# Stepwise mutation of a nanobody against RelE

The target is the bacterial addiction module toxin RelE: MKLEYKPQVLKQLKKISLNEKKKIIRKLENLLEDPLAGKPLKGELEGLKSLRAWPYRIIYQLNKKSIVIFSISHRQSAYK

The starting nanobody, numbered sequentially rather than by an antibody scheme: QVQLVESGGGSVQAGGSLRLSCAASGNTRRIKFMGWFRQAPGKEREGVAALSTGSGRTYYADSVKGRFTVSLDNAKNTVYLQMNSLKPEDTALYYCAATNLDLGSGRLAAELYRYWGQGTQVTVSA

A model of the two together, with the target as the first chain:
Amino acid sequence: MKLEYKPQVLKQLKKISLNEKKKIIRKLENLLEDPLAGKPLKGELEGLKSLRAWPYRIIYQLNKKSIVIFSISHRQSAYK
Amino acid sequence: QVQLVESGGGSVQAGGSLRLSCAASGNTRRIKFMGWFRQAPGKEREGVAALSTGSGRTYYADSVKGRFTVSLDNAKNTVYLQMNSLKPEDTALYYCAATNLDLGSGRLAAELYRYWGQGTQVTVSA
């Protein structure tokens, strides 16, 4: 299982503190071993999943051999 | 827990060569990528070269392609960076890094690397 990401995700990670970034990376490591961990989303985000990494939310798509990270954003500012 | 220790840095004239080494110890069996990053004063840390520990595939920044070679000695858990045709612009603190993420993209993105060495200085004079 390989990790891929939308270009904006790097920009989002750069804005996150080093301590919180370490926690997010651990969540991504676990996600690659348990790709169904996220909650399915509905509506305009149908086909994507949401994984909690408080205070952040990770939005991703699960493909056959890869996980594509769409965003990593603070829960209070999600969808803004 | 993984520890990374760099060595091989130093001063060299433009056109010269250096070989950096990075010895990995601790729980290294889950490492999927190892790489080299550098940071010049006043600049952000940038990816230089990376290697998949599984496939052995290598990835390079455009600025070093054809001049730098990354390689891995699995028996010693050591990654190397052979730097040839060095330029003053290559002057930086060079870091070894490793990640447990099996990267399909962003192999030179520092944000995706979990383990870091202390760095070794490379200085290239005109």

All structures and changes in binding here are predicted, not measured.

## Step 1

How does predicted binding shift with G104→P and G106→D, both in the binder's CDR3? Sharply downward.

The glycines made backbone hydrogen bonds to RelE's strand residues L3 and Y5. In a different pose, P104 lies against the target's Y5, L13 and I25, while D106 forms a salt bridge with K21. Proline lacks a backbone NH, which may disrupt the strand pairing.

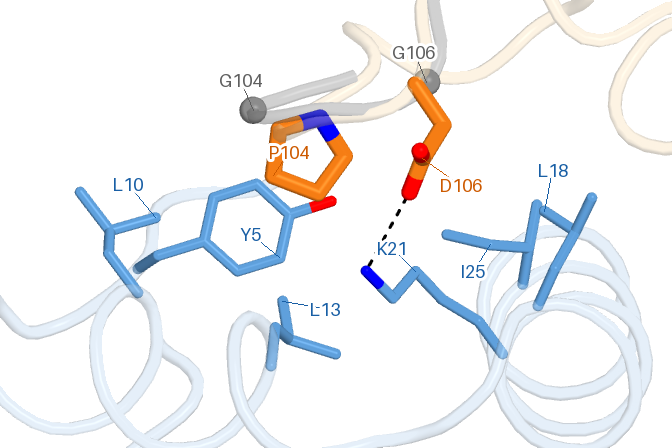
G104→P and G106→D near target Y5, I25 and K21, with the old binder overlaid on the new pose (old side chains gray, new orange, target blue). These views use one predicted model apiece and draw its polar contacts as dashes; some don't hold up in repeat predictions, and the text doesn't count them.

## Step 2

Is the CDR3 variant S105→R, A109→Y, L112→R worth pursuing? No, it is predicted to bind far worse.

S105 hydrogen-bonded to the backbone of RelE's Y5, while A109 and L112 touched its L10 and Y5. The variant cannot be placed reliably. Bulk and charge may suit this hydrophobic patch poorly.

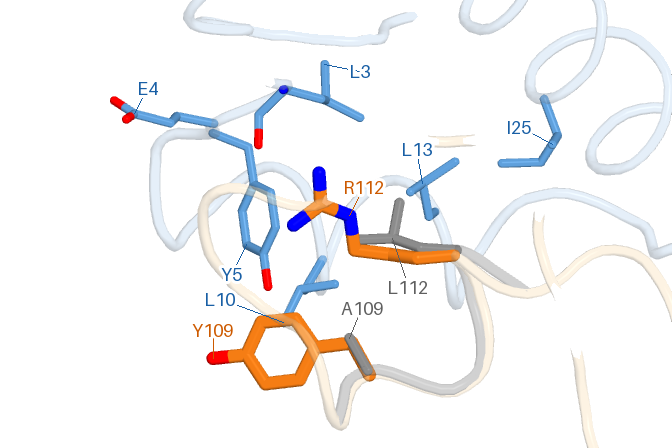
L112→R and A109→Y overlaid on the earlier pose, near target Y5, L10 and L13.

## Step 3

Is binding preserved, improved or reduced after L101→S, G104→W and L112→E? Greatly reduced, the prediction says.

Binder L101 nestled among RelE's L3, I25, L28 and E29. Both leucines turn polar and a strand-pairing glycine becomes bulky. No convincing pose emerges, and any of these mutations could be responsible.

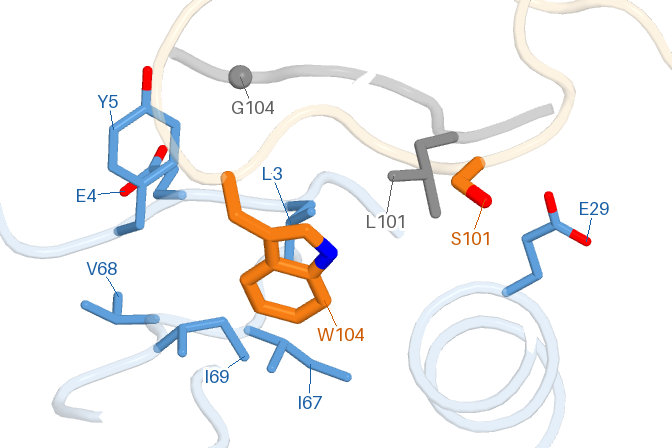
L101→S and G104→W overlaid on the earlier pose, near target L3, Y5 and E29.

## Step 4

Does N100→Y with S105→K beat the incumbent, still the starting design? Yes, it is the better predicted binder and takes over.

Y100 touches RelE's E29, as the asparagine did. K105 trades serine's hydrogen bond for contact with the target's E4 and Y5, and binder R114 now reaches I25. Broader packing may explain the gain.

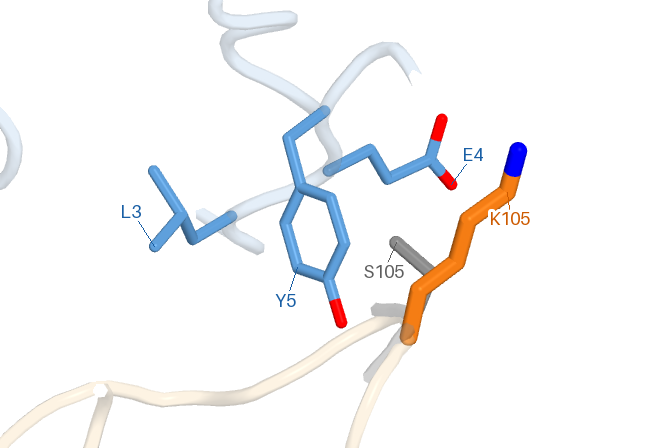
S105→K beside target L3, E4 and Y5.

## Step 5

What would you expect from Y100→G, D102→N and R114→L? Expect stronger binding: this becomes the incumbent.

G100 replaces side-chain contact with a backbone hydrogen bond to RelE's E29. N102 gives up a salt bridge to K2, but bonds to M1's backbone and stays paired with L3. L114 loses the E29 salt bridge, avoids the like-charged R26 and rests along the helix at K22, I25 and R26. The credit cannot be divided.

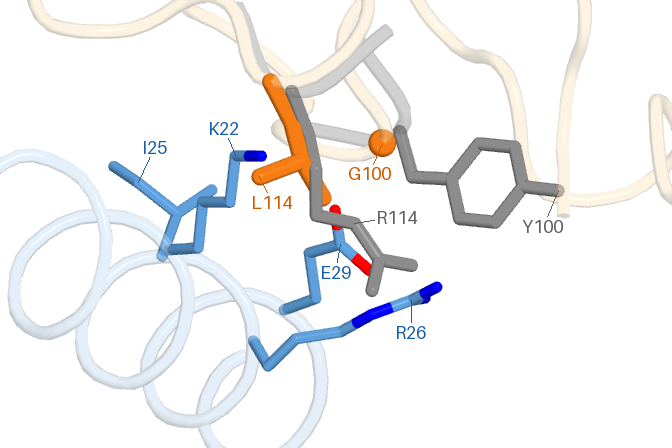
R114→L and Y100→G against target K22, I25, R26 and E29.

## Step 6

Assume G106→K and L112→N are introduced. Is binding predicted to drop? Yes, steeply.

G106 bonded to RelE's Y5, and L112 covered Y5 and L10. The variant's placement is uncertain, perhaps because a short, polar asparagine cannot replace that greasy cover.

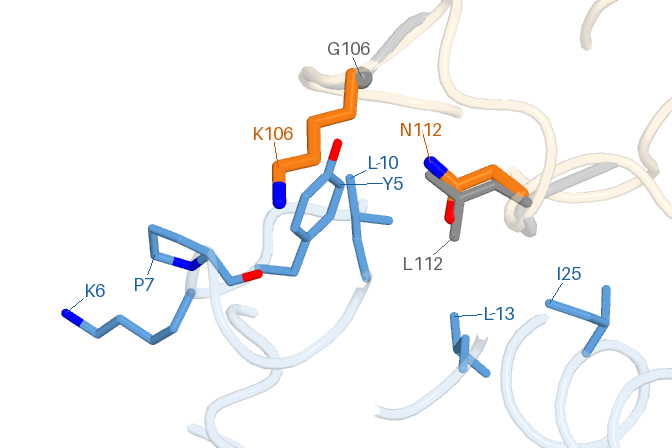
L112→N and G106→K overlaid on the earlier pose, near target Y5, P7 and L10.

## Step 7

Which way does predicted binding move with L101→F, E111→Q and L112→V? A long way down.

Binder E111 had a salt bridge to RelE's K14, and glutamine removes the charge. The leucine replacements stay hydrophobic but change shape, so fit may matter too. Without a trustworthy pose, the cause stays open.

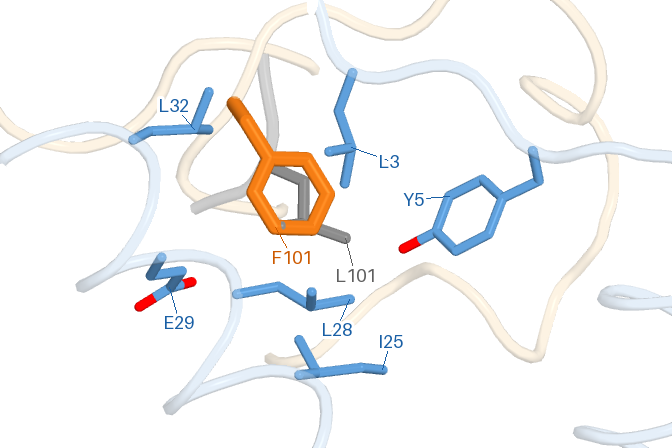
L101→F among target L3, I25, L28 and E29.

## Step 8

Is G100→P with G106→P worth pursuing? No, its predicted binding is weaker.

The prolines touch RelE's I25, E29 and Y5, but the glycines' backbone hydrogen bonds disappear, as does binder K105's packing against E4 and Y5. The added surface apparently does not compensate.

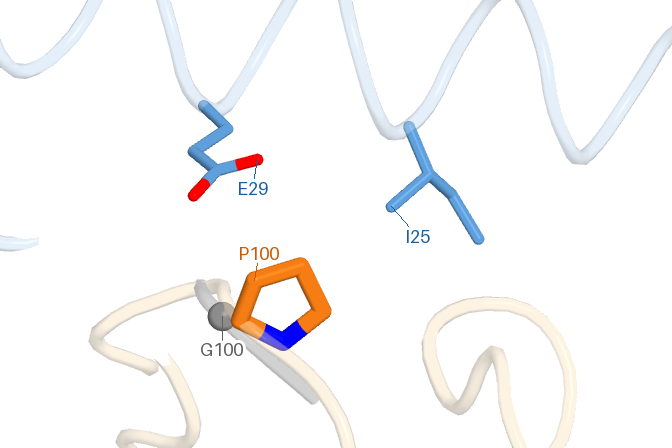
G100→P beside target I25 and E29.

## Step 9

Do T99→L and A110→G, in CDR3, preserve, improve or reduce predicted binding? They reduce it greatly.

Binder position 99 only grazes RelE's I25 before and after, and position 110 loses a faint touch on K21. That hardly explains the drop. However, binder L101 also loses contact with L3, and K105 with E4, suggesting an altered loop shape.

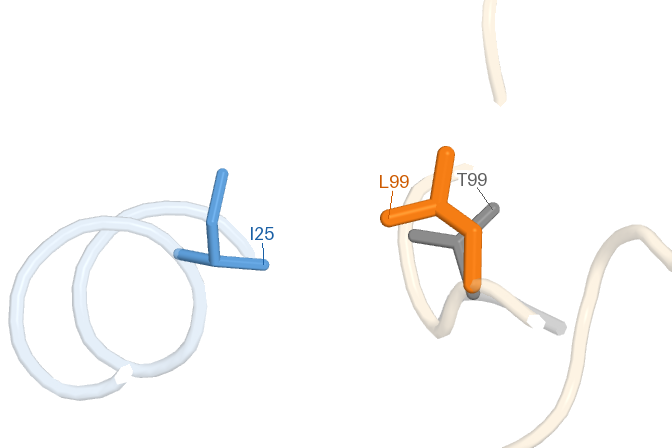
T99→L near target I25.

## Step 10

Is G100→I, L103→G, K105→D a better binder than the incumbent? No, it is predicted to be much poorer.

I100 lies against RelE's helix but loses the hydrogen bond to E29, and G103 no longer brushes L3. D105 gains a backbone bond to L3 but puts negative charge beside the target's E4, probably unfavorably. Binder L101 also loses L3, and N102 its bond to M1.

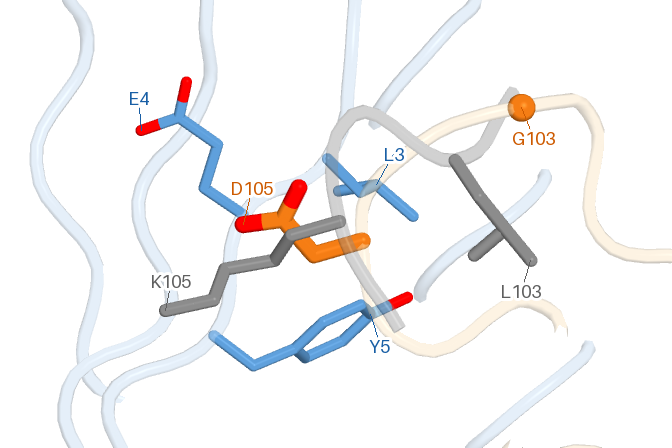
K105→D and L103→G along target L3, E4 and Y5.

## Step 11

What should we expect from R30→T in CDR1 and Y115→S in CDR3? Expect roughly unchanged binding, so the incumbent stays.

Binder R30 had a salt bridge to RelE's E29 and a hydrogen bond to N30, and Y115 bonded to R26. Neither replacement keeps steady contact. Removing R30's repulsion with R26 may offset the losses.

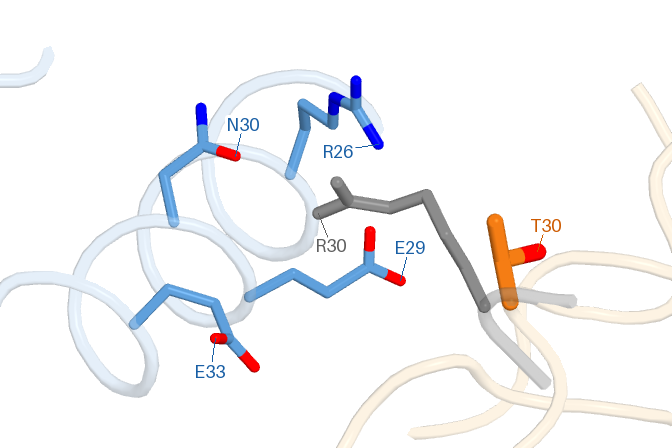
R30→T near target R26, E29, N30 and E33.

## Step 12

Suppose we make N102→W and E111→V. Is binding predicted to fall? Yes, it falls.

W102 stays paired with RelE's L3 and leans on K2, but loses the bond to M1. V111 adds contact with L10 and a backbone bond to K21, yet gives up the K14 salt bridge. The lost interactions may outweigh the new ones.

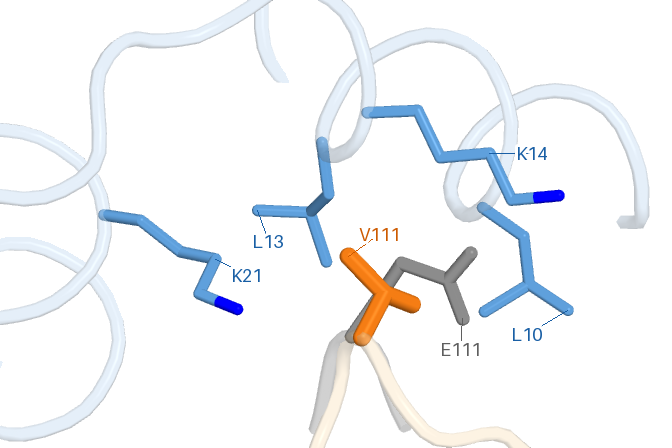
E111→V among target L10, L13, K14 and K21.

## Step 13

How does predicted binding shift with G106→K and L114→P? It shifts downward.

K106 touches RelE's L10 instead of bonding to Y5, and P114 keeps K22 and I25 but loses R26. Since G106→K is compatible with a pose here, L112→N looks the likelier cause of the uncertain placement in step 6.

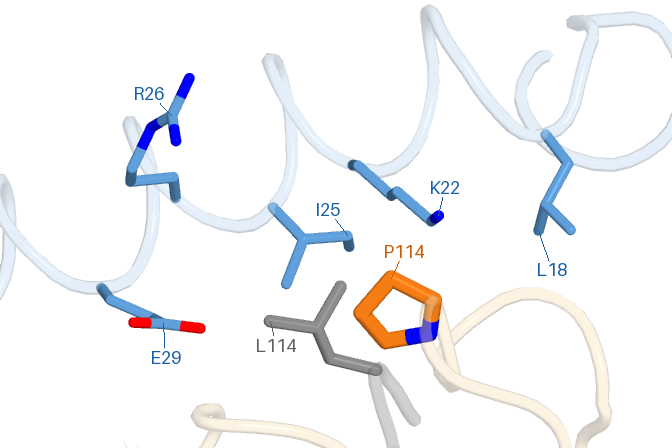
L114→P beside target K22, I25 and R26.

## Step 14

Is R30→N with N102→S worth pursuing? Not for binding, which is predicted to stay about level.

Binder position 30 again loses its contacts. S102 drops the bond to RelE's M1 but keeps backbone pairing with L3, which binder K105 now joins. Neither original side chain looks essential.

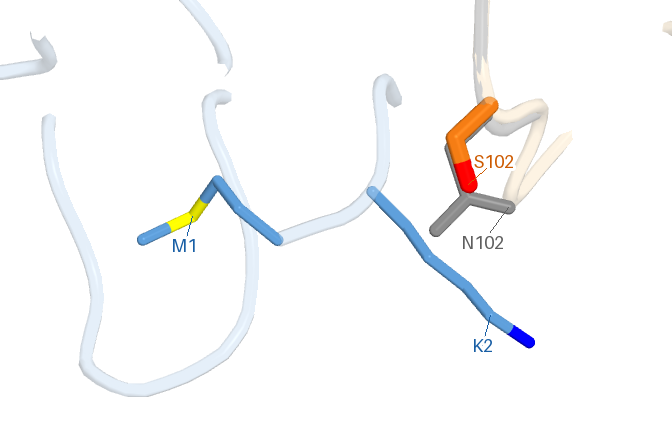
N102→S beside target M1 and K2.

## Step 15

Is predicted binding preserved, improved or reduced by A109→P and L114→R? Improved, making this the incumbent.

P109 touches RelE's L10, as alanine did, and may stiffen the loop. R114 keeps leucine's contacts with K22, I25 and R26 and restores the E29 salt bridge, despite R26's like charge. Its return suggests that step 5 may have owed its gain to the other mutations.

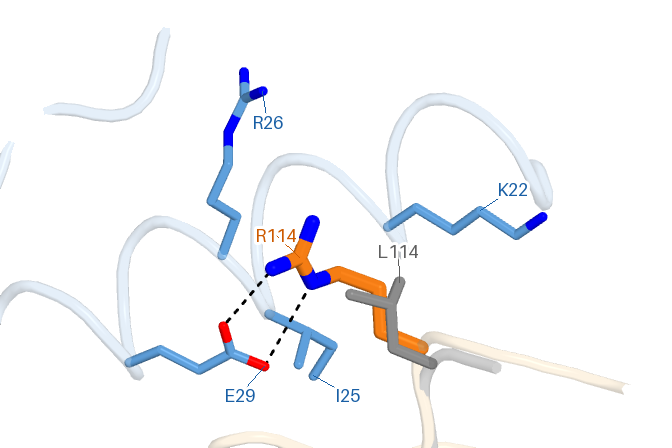
L114→R against target K22, I25, R26 and E29.

## Step 16

Does L101→Q, G106→N, R114→L outperform the incumbent? No, it is a far poorer predicted binder.

Q101 hydrogen-bonds to RelE's Y5 but loses L28 and E29, and a polar amide probably suits this largely hydrophobic site badly. N106 loses the Y5 bond and only skims L10, while L114 gives up R26 and the E29 salt bridge.

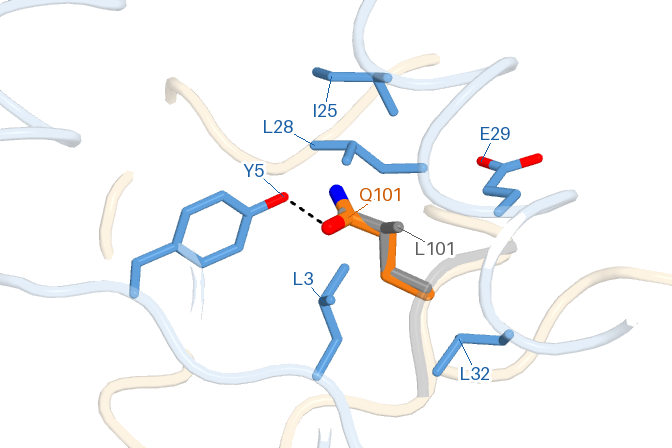
L101→Q among target L3, Y5, I25, L28 and E29.

## What RelE wants from a binder

The best design comes from step 15. It carries N100→G, D102→N, S105→K and A109→P, and is predicted to bind far better than the start, with a confidently modelled interface.

Its sequence is: QVQLVESGGGSVQAGGSLRLSCAASGNTRRIKFMGWFRQAPGKEREGVAALSTGSGRTYYADSVKGRFTVSLDNAKNTVYLQMNSLKPEDTALYYCAATGLNLGKGRLPAELYRYWGQGTQVTVSA

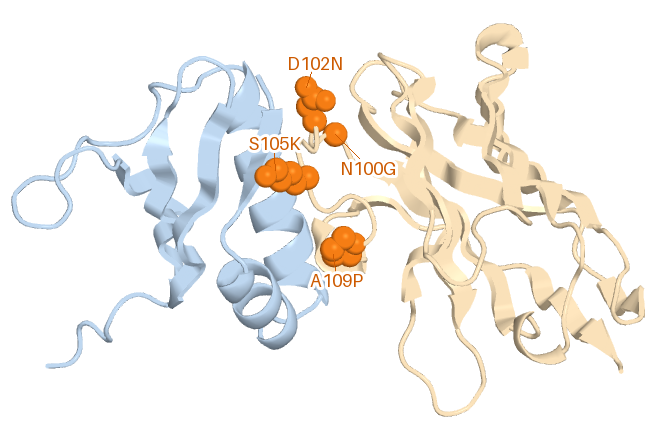
The final complex, with target pale blue, binder pale orange and side chains that differ from the start as orange spheres.

Every step combined mutations, so single-position lessons are inferences. The predictions favor a CDR3 that hydrogen-bonds through its backbone: binder positions 102 and 104 to RelE's L3, 106 to Y5, and 100 to E29. Glycine suits 100, 104 and 106, while a small polar residue serves at 102.

They also favor leucine at binder 101, among the target's L3, I25 and L28, and at 112, over Y5 and L10. Every variant replacing either fared far worse. A compact residue suits 109, glutamate suits 111 near RelE's K14, and arginine at 114 can both cover I25 and reach E29. Binder R30 appears dispensable.

The predictions discourage proline or bulk at those glycines, polar replacements for the leucines, negative charge at 105 beside the target's E4, and changing 99 and 110 together, which may support the loop despite making little contact.